The surface this binder covers on a Cro/CI family transcriptional regulator from Enterobacterales is mostly helical. A stretch of leucines and alanines lies beside aromatic side chains and lysines, with loops at either end. The binder is an 85-residue minibinder that meets this surface with two helices joined by a loop.

Target sequence: MRKTTVIKHFRGTVATATALNVSKSTVSLWGDVIPWKYALLIAAATAGSVPFNWKDYPELTPVFKPQQRTSKRG

Starting binder: SNEAIEALYERMIDGVVDVIAELMRRQAEREMDREGVDPDEEEGVEEIAQRVIAGALRLLARIRAALMAFLARLRARQAAAEGHQ

The two are predicted to dock like this:
């Protein structure tokens, strides 16, 4: 979930912070990709209008597709 | 102050999301076991992930609504306290 998508949906950084009941600083500190926990919260808050895609987050791969990584080096 | 109330909400919602993440993990494990889904089968994993996430989003929406109602009560209490001066 990209920050620009969220800011556009809520129509600004202040409006985003208000809608999520977080500080404006919290929203401003987000990188280009929003932390997955906030992305989940935003998807819930928007009833899926801003969709959550678990594949955007490597942190969630072990949750839904546990697999052994074998190839570090040859 | 409003800053203290916002900080409290952020701590509470962070904890709720952590619990929901753990519930998602356990539910995904249960459904993969129940349906016999191979973790290497992409379509089966995606189907389960979407169902588990949809359930988590519904639960989070209900909890968030309750937390927002609680936050509104705290703001009203604080405004009333400041209005007594």
């Amino acid at each position: 979930m990209r920050k620009t998508t969220v800011i556009k949906h809520f129509r600004g950084t202040v409006a985003t912070a208000t809608a999520l009941n977080v500080s404006k600083s919290t929203v401003s500190l987000w990188g280009d990709v929003i932390p997955w926990k906030y992305a989940l919260l935003i998807a819930a808050a928007t009833a899926g209008s801003v969709p959550f895609n678990w594949k955007d987050y490597p942190e969630l791969t072990p949750v839904f597709k546990p697999q052994q990584r074998t190839s570090k080096r040859g | 102050s409003n800053e203290a109330i916002e900080a409290l909400y952020e701590r509470m919602i962070d904890g709720v999301v952590d619990v929901i993440a753990e519930l998602m993990r356990r539910q995904a494990e249960r459904e993969m076991d129940r349906e016999g889904v191979d973790p290497d089968e992409e379509e089966g994993v995606e189907e389960i992930a979407q169902r588990v996430i949809a359930g988590a989003l519904r639960l989070l929406a209900r909890i968030r609504a309750a937390l927002m109602a609680f936050l509104a009560r705290l703001r009203a209490r604080q405004a009333a306290a400041e209005g007594h001066q």

All structures and binding outcomes here are computed predictions, untested by experiment. Each round makes one or more swaps in the incumbent, the best binder so far, and swaps carry forward only if the variant outranks it.

## Round 1

Does E46V improve the binder's affinity for the target?

Prediction: No, affinity drops. On helix 2, Glu46 hydrogen-bonds to target Trp54 and forms a salt bridge with Lys55, whereas valine only grazes them. Losing hold of this patch probably explains the drop, even though binder Glu42 picks up a bridge to Lys55.

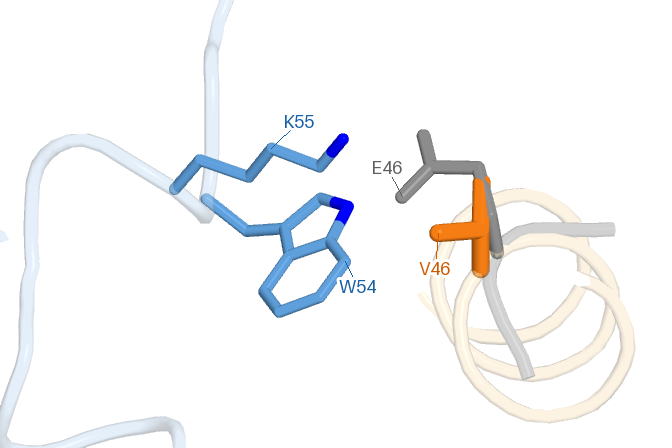
E46V beside target Trp54 and Lys55, with the old side chain gray, the new one orange and target residues blue. Throughout, dashed lines are the polar contacts of just the one model drawn; the discussion ignores those that don't recur across predictions.

## Round 2

Does E42R+L57I strengthen the binder's hold on the target?

Prediction: No, binding stays roughly where it was. On helix 2, Ile57 covers target Leu40, Ala43 and Ala44 as leucine does, and Arg42 gives up only a faint touch on Lys65. Binder Val45 leaves target Phe64 and binder Glu46 loses its hydrogen bond, at no evident net cost.

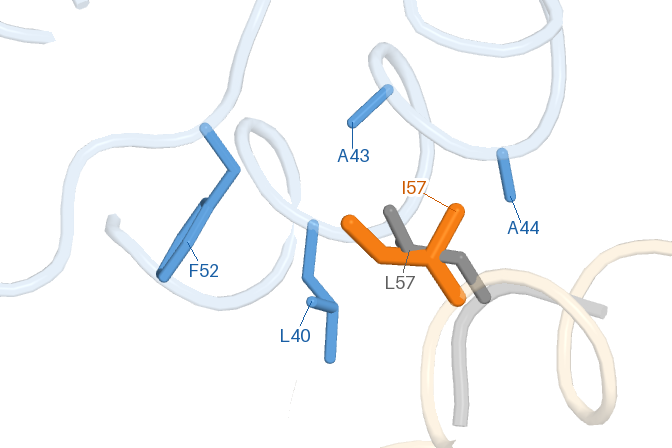
L57I with target Leu40, Ala43, Ala44 and Phe52.

## Round 3

Does R64V strengthen or weaken the complex?

Prediction: It does neither. Arg64 on helix 2 hydrogen-bonds to the backbone of target Ala19 and lies against Leu41 and Ala45. Valine merely brushes Leu41, so the arginine's contacts appear dispensable.

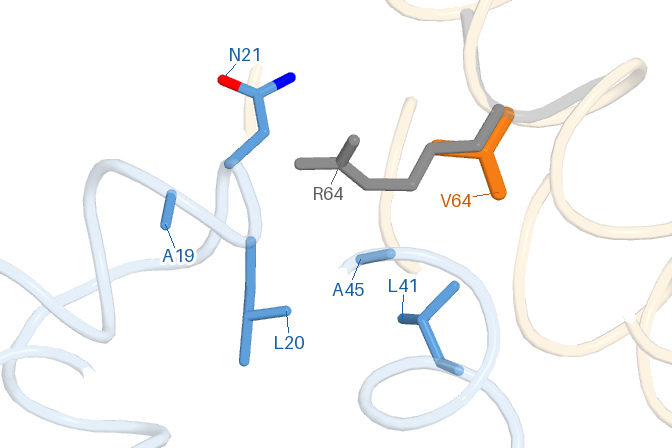
R64V with target Ala19, Leu41 and Ala45.

## Round 4

How should L60K+R64I rank against the incumbent in binding?

Prediction: Far below it. Leu60 on helix 2 normally nestles against target Leu40, Leu41 and Ala44, but the variant cannot be placed reliably. Burying a charged lysine among nonpolar groups is the likelier problem, since position 64 tolerates valine, though neither swap is tested alone.

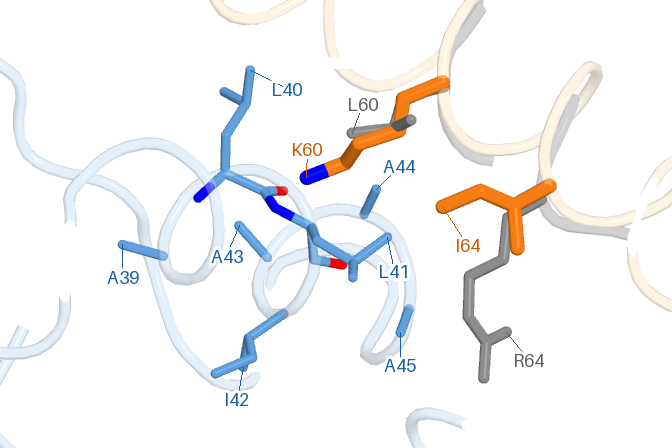
L60K+R64I laid onto the incumbent's pose, near target Leu40, Leu41, Ala44 and Ala45.

## Round 5

Does A56S+M68R weaken the interaction?

Prediction: No, it is essentially unaffected. On helix 2, neither alanine nor serine at 56 makes lasting contact. Arg68 hydrogen-bonds to target Asn21, which methionine hardly reaches, while binder Val52 loses target Phe64. A new hydrogen bond need not bring a net gain.

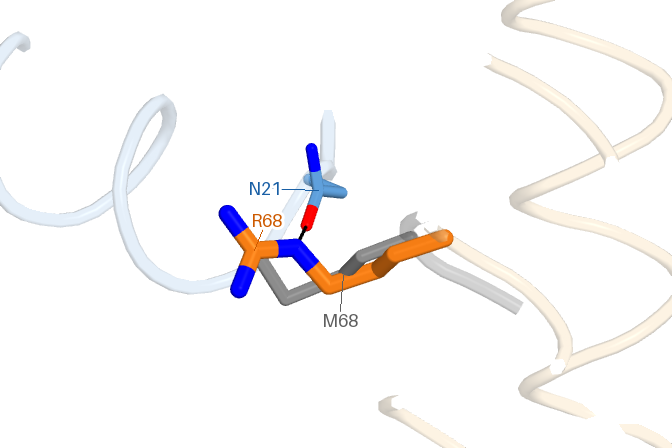
M68R beside target Asn21.

## Round 6

Can you tell whether Y9N+V52E improves affinity?

Prediction: Affinity drops. In the incumbent, Tyr9 on helix 1 rests on target Asn21, and Val52 on helix 2 meets target Phe64. The variant's placement is uncertain, so removing a ring and putting a charge beside phenylalanine both remain possible causes.

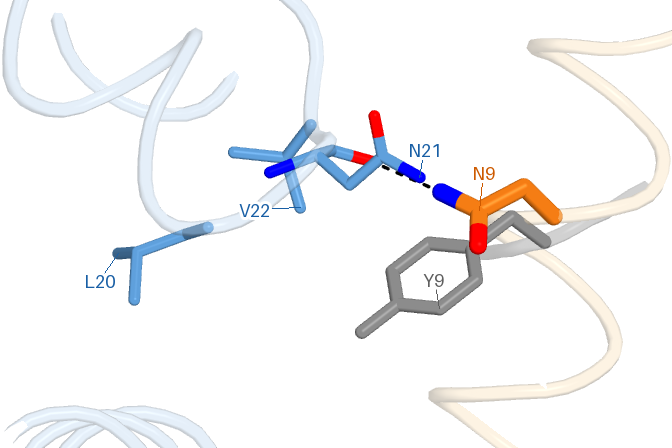
Y9N with target Leu20, Asn21 and Val22.

## Round 7

Does E6T strengthen how the binder holds the target?

Prediction: Yes, it strengthens binding. Glu6, early in helix 1, only skims target Asn21, while threonine settles against Val22. Its methyl group plausibly suits that nonpolar side chain better than a carboxylate does. E6T is carried forward.

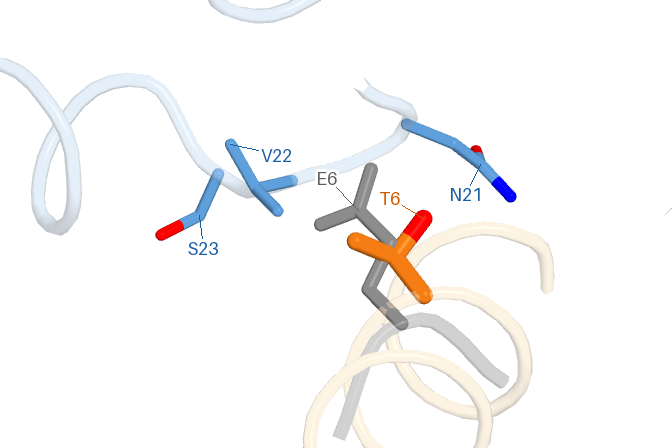
E6T with target Asn21, Val22 and Ser23.

## Round 8

Does E10Y strengthen or weaken the complex?

Prediction: It weakens it. Glu10 on helix 1 touches target Val22 and hydrogen-bonds to Thr26 and the Ser23 backbone. Tyrosine stays against Val22 and bonds to the Val22 and Ser23 backbones, but misses Thr26. The carboxylate may fit this polar edge better.

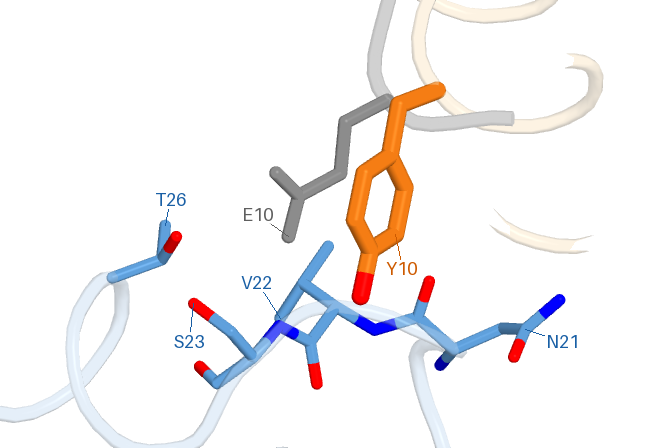
E10Y with target Val22, Ser23 and Thr26.

## Round 9

Where does V17D rank against the incumbent in binding?

Prediction: Far below it. Val17 on helix 1 leans on target Lys37, and with aspartate no dependable pose emerges. An acid beside lysine may look attractive, but this position probably needs to meet the lysine's hydrocarbon stem and its nonpolar neighbours.

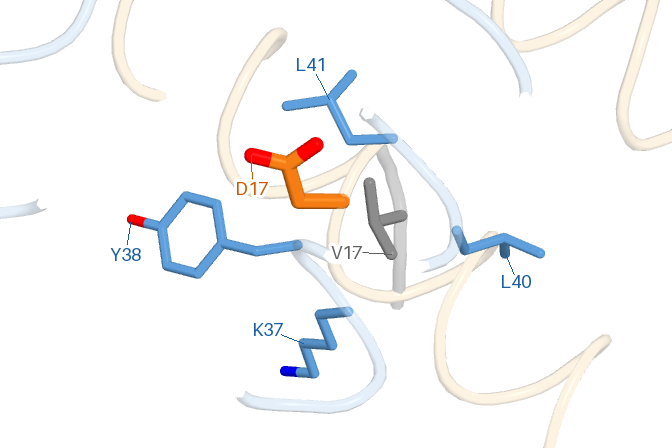
V17D laid onto the incumbent's pose, near target Lys37, Tyr38, Leu40 and Leu41.

## Round 10

Does L57F weaken the interaction?

Prediction: Yes, it weakens it. Phe57 keeps leucine's contacts with target Leu40, Ala43 and Ala44 and adds Phe52, but binder Arg64 slips off target Ala45. The ring may be too bulky for helix 2 to sit well.

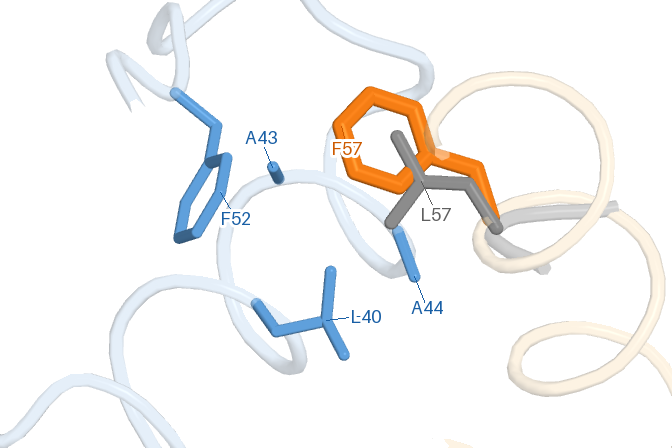
L57F with target Leu40, Ala43, Ala44 and Phe52.

## Round 11

Would P39I+E46H improve affinity?

Prediction: No, affinity is steady. In the binder's loop, Ile39 trades proline's contact with target Gln67 for Phe64, Lys65, Pro66 and Arg69. His46 lacks glutamate's polar bonds but still lies against target Lys55. Binder Met68 gains target Asn21, and binder Met32 loses target Phe64. Gains and losses may cancel.

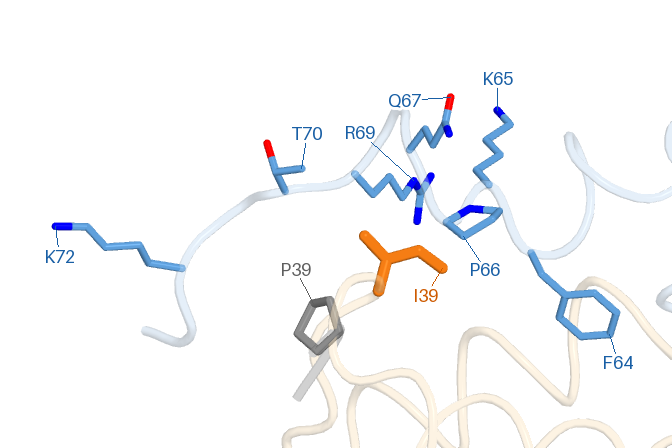
P39I with target Phe64, Lys65, Pro66, Gln67 and Arg69.

## Round 12

Does M24F+R64F strengthen the binder's hold?

Prediction: No, binding gets weaker. On helix 1, Phe24 reaches the target's Trp36, Leu60 and Phe64, where methionine has no stable contact. The binder's new Phe64 meets target Leu20, Leu41 and Ala45 but forfeits the Ala19 hydrogen bond. Binder Val52 and Ile53 both lose target Phe64, suggesting that the added rings displace useful packing.

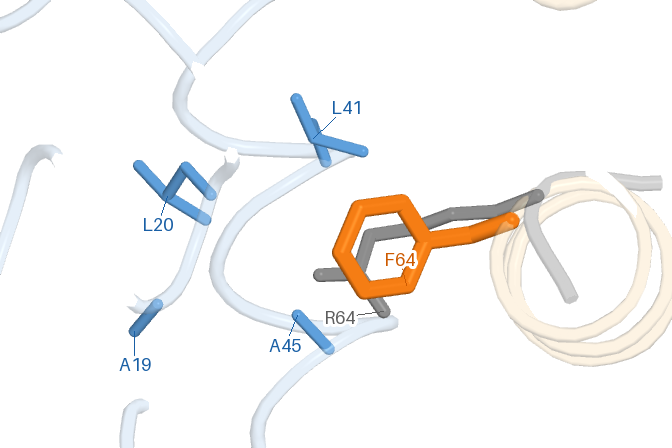
R64F with target Ala19, Leu20, Leu41 and Ala45.

## Round 13

Does A61L strengthen or weaken the complex?

Prediction: It weakens it. Ala61 on helix 2 sits against target Ala44, which the larger leucine scarcely touches, and binder Arg64 loses target Ala45. Leucine's shape seems a poor fit where the helices approach closely.

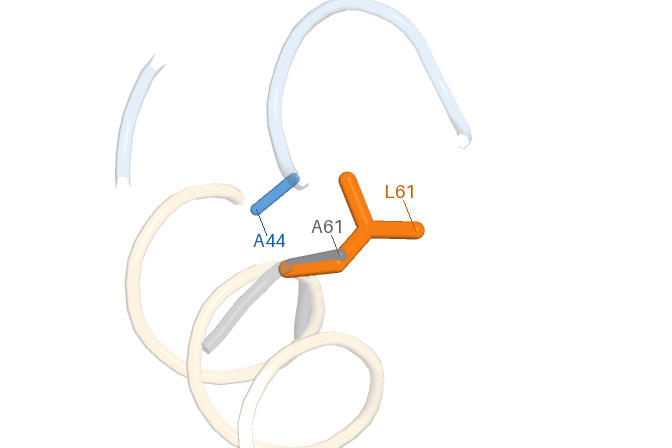
A61L beside target Ala44.

## Round 14

How should D14W+L60A rank against the incumbent?

Prediction: Below it. On helix 1, Trp14 exchanges aspartate's salt bridge with target Lys37 for packing against Lys37 and Tyr38 and a hydrogen bond to Tyr38. Ala60 loses target Leu40 and Leu41 and hardly reaches Ala44. The lost charge pair, the lost nonpolar cover or both could be responsible.

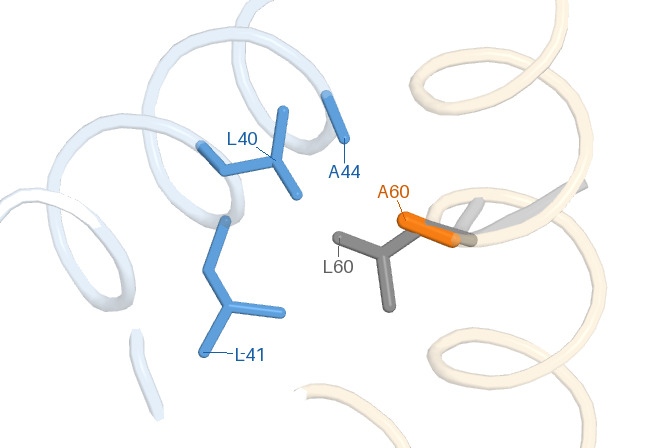
L60A with target Leu40, Leu41 and Ala44.

## Round 15

Does D40S+L71T weaken the interaction?

Prediction: No, it tightens greatly. On helix 2, Thr71 hydrogen-bonds to target Asn21, whose amide leucine cannot pair with. In the loop, Ser40 drops a glancing contact with target Gln67. Binder Thr6 and Met68 also gain target Ser23 and Asn21, respectively. The new bond plausibly helps, but the swaps' effects cannot be separated. Both are carried forward.

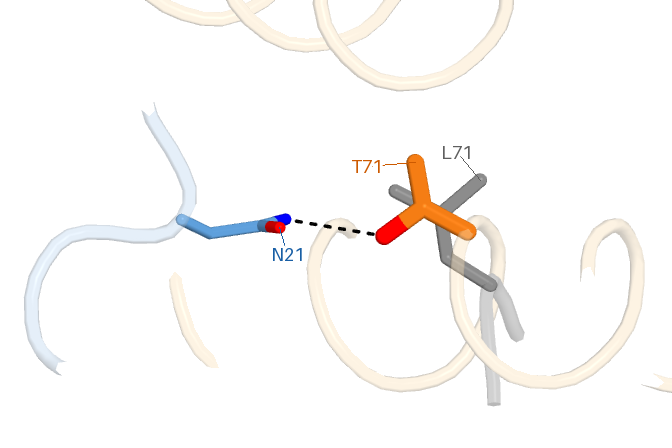
L71T beside target Asn21.

## Round 16

Could you say whether A28M+D38E improves affinity?

Prediction: Affinity improves. On helix 1, Met28 keeps alanine's contact with target Phe64 and extends to Pro66. In the loop, Glu38 just grazes target Gln68, where aspartate has no lasting contact. Nearby packing shifts: binder Met24 gains target Phe64, binder Met32 moves from Phe64 to Pro66, and binder Pro39 and Val45 lose contacts there. Better nonpolar cover may explain the gain, though neither swap is isolated. Both join the incumbent.

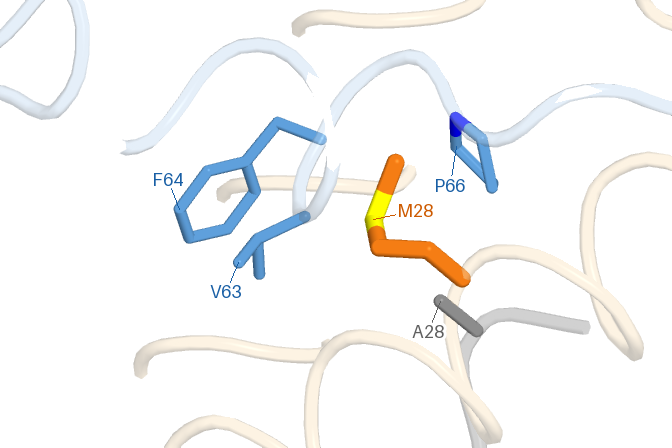
A28M with target Val63, Phe64 and Pro66.

## Round 17

Does L57I+R64I strengthen the binder's hold?

Prediction: No, binding stays about the same. Ile57 keeps target Ala43 and Ala44 but loses Leu40. Ile64 trades target Ala19 and Ala45 for Leu41. Tolerance of R64I here adds to the suspicion that Lys60 is the trouble in round 4.

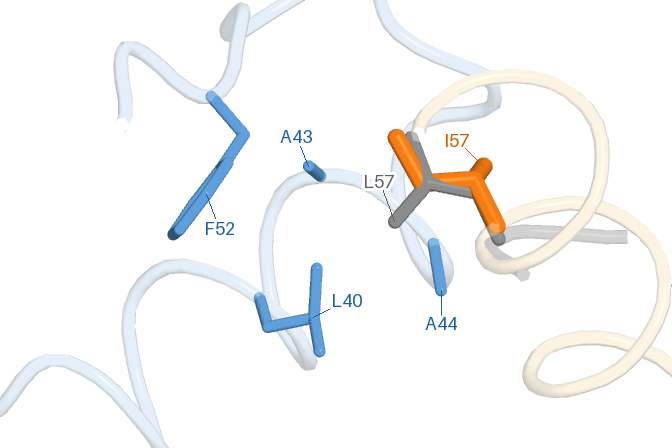
L57I with target Leu40, Ala43, Ala44 and Phe52.

## Round 18

Does V17L+Q27D strengthen or weaken the complex?

Prediction: It does neither. Leu17 keeps target Lys37 and exchanges Trp36 and Leu41 for Leu40. Position 27, also on helix 1, stays clear of the target either way. Set beside V17D, this suggests that nonpolar character matters more at 17 than exact shape.

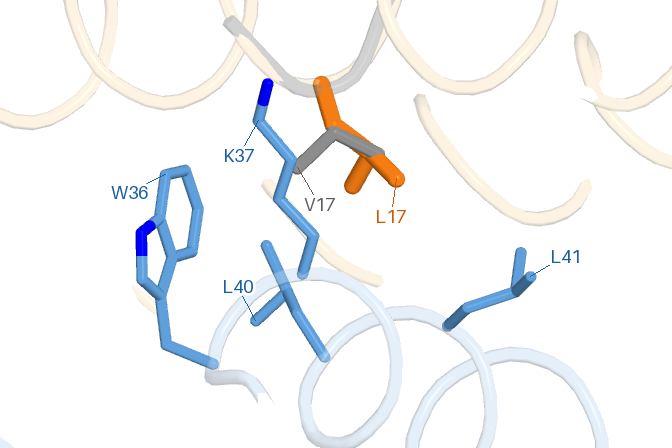
V17L with target Trp36, Lys37, Leu40 and Leu41.

## Round 19

Where does E38Y+A61I rank against the incumbent?

Prediction: Level with it. Tyr38 loses a faint touch on target Gln68, and Ile61 preserves the contact with target Ala44. Isoleucine keeps packing that leucine loses, so size alone is unlikely to explain round 13.

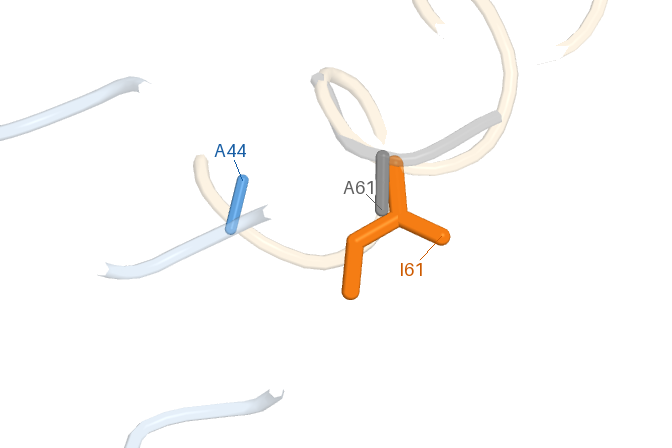
A61I beside target Ala44.

## The resulting design

The best design is the round 16 variant, E6T+A28M+D38E+D40S+L71T relative to the start. It is predicted to bind far better than the starting binder, with a confidently modelled interface.

Its sequence: SNEAITALYERMIDGVVDVIAELMRRQMEREMDREGVEPSEEEGVEEIAQRVIAGALRLLARIRAALMAFTARLRARQAAAEGHQ

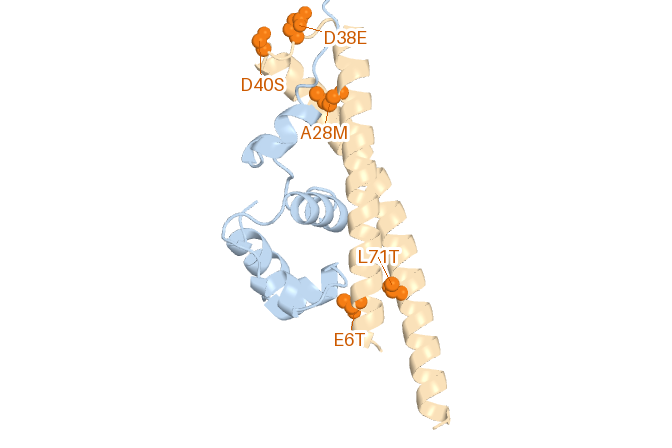
The whole complex, with the target pale blue, the binder pale orange and side chains that differ from the start as orange spheres.

## What this target wants

The predictions favor an aliphatic core: valine or leucine at binder position 17, leucine or isoleucine at 57, leucine at 60 and alanine or isoleucine at 61, covering the target helix from Trp36 to Ala44. Position 64 is more forgiving, accepting arginine, valine or isoleucine.

Around the core, they favor acids at binder positions 14, 18, 42 and 46, facing target Lys37, Trp54, Lys55 and Lys65, although 42 and 46 tolerate replacement in paired swaps. At one end, binder Thr6, Glu10 and Thr71 suit the target's edge from Asn21 to Thr26. At the other, binder Met28 covers target Phe64 and Pro66. Support for Thr71 and Met28 comes only alongside Ser40 and Glu38, respectively.

The predictions disfavor charge in the core, phenylalanine at 57, leucine at 61, tyrosine at 10 and valine at 46. Shrinking binder Leu60 and adding large rings to the interface are also suspect, since extra contacts can come at the expense of those already in place.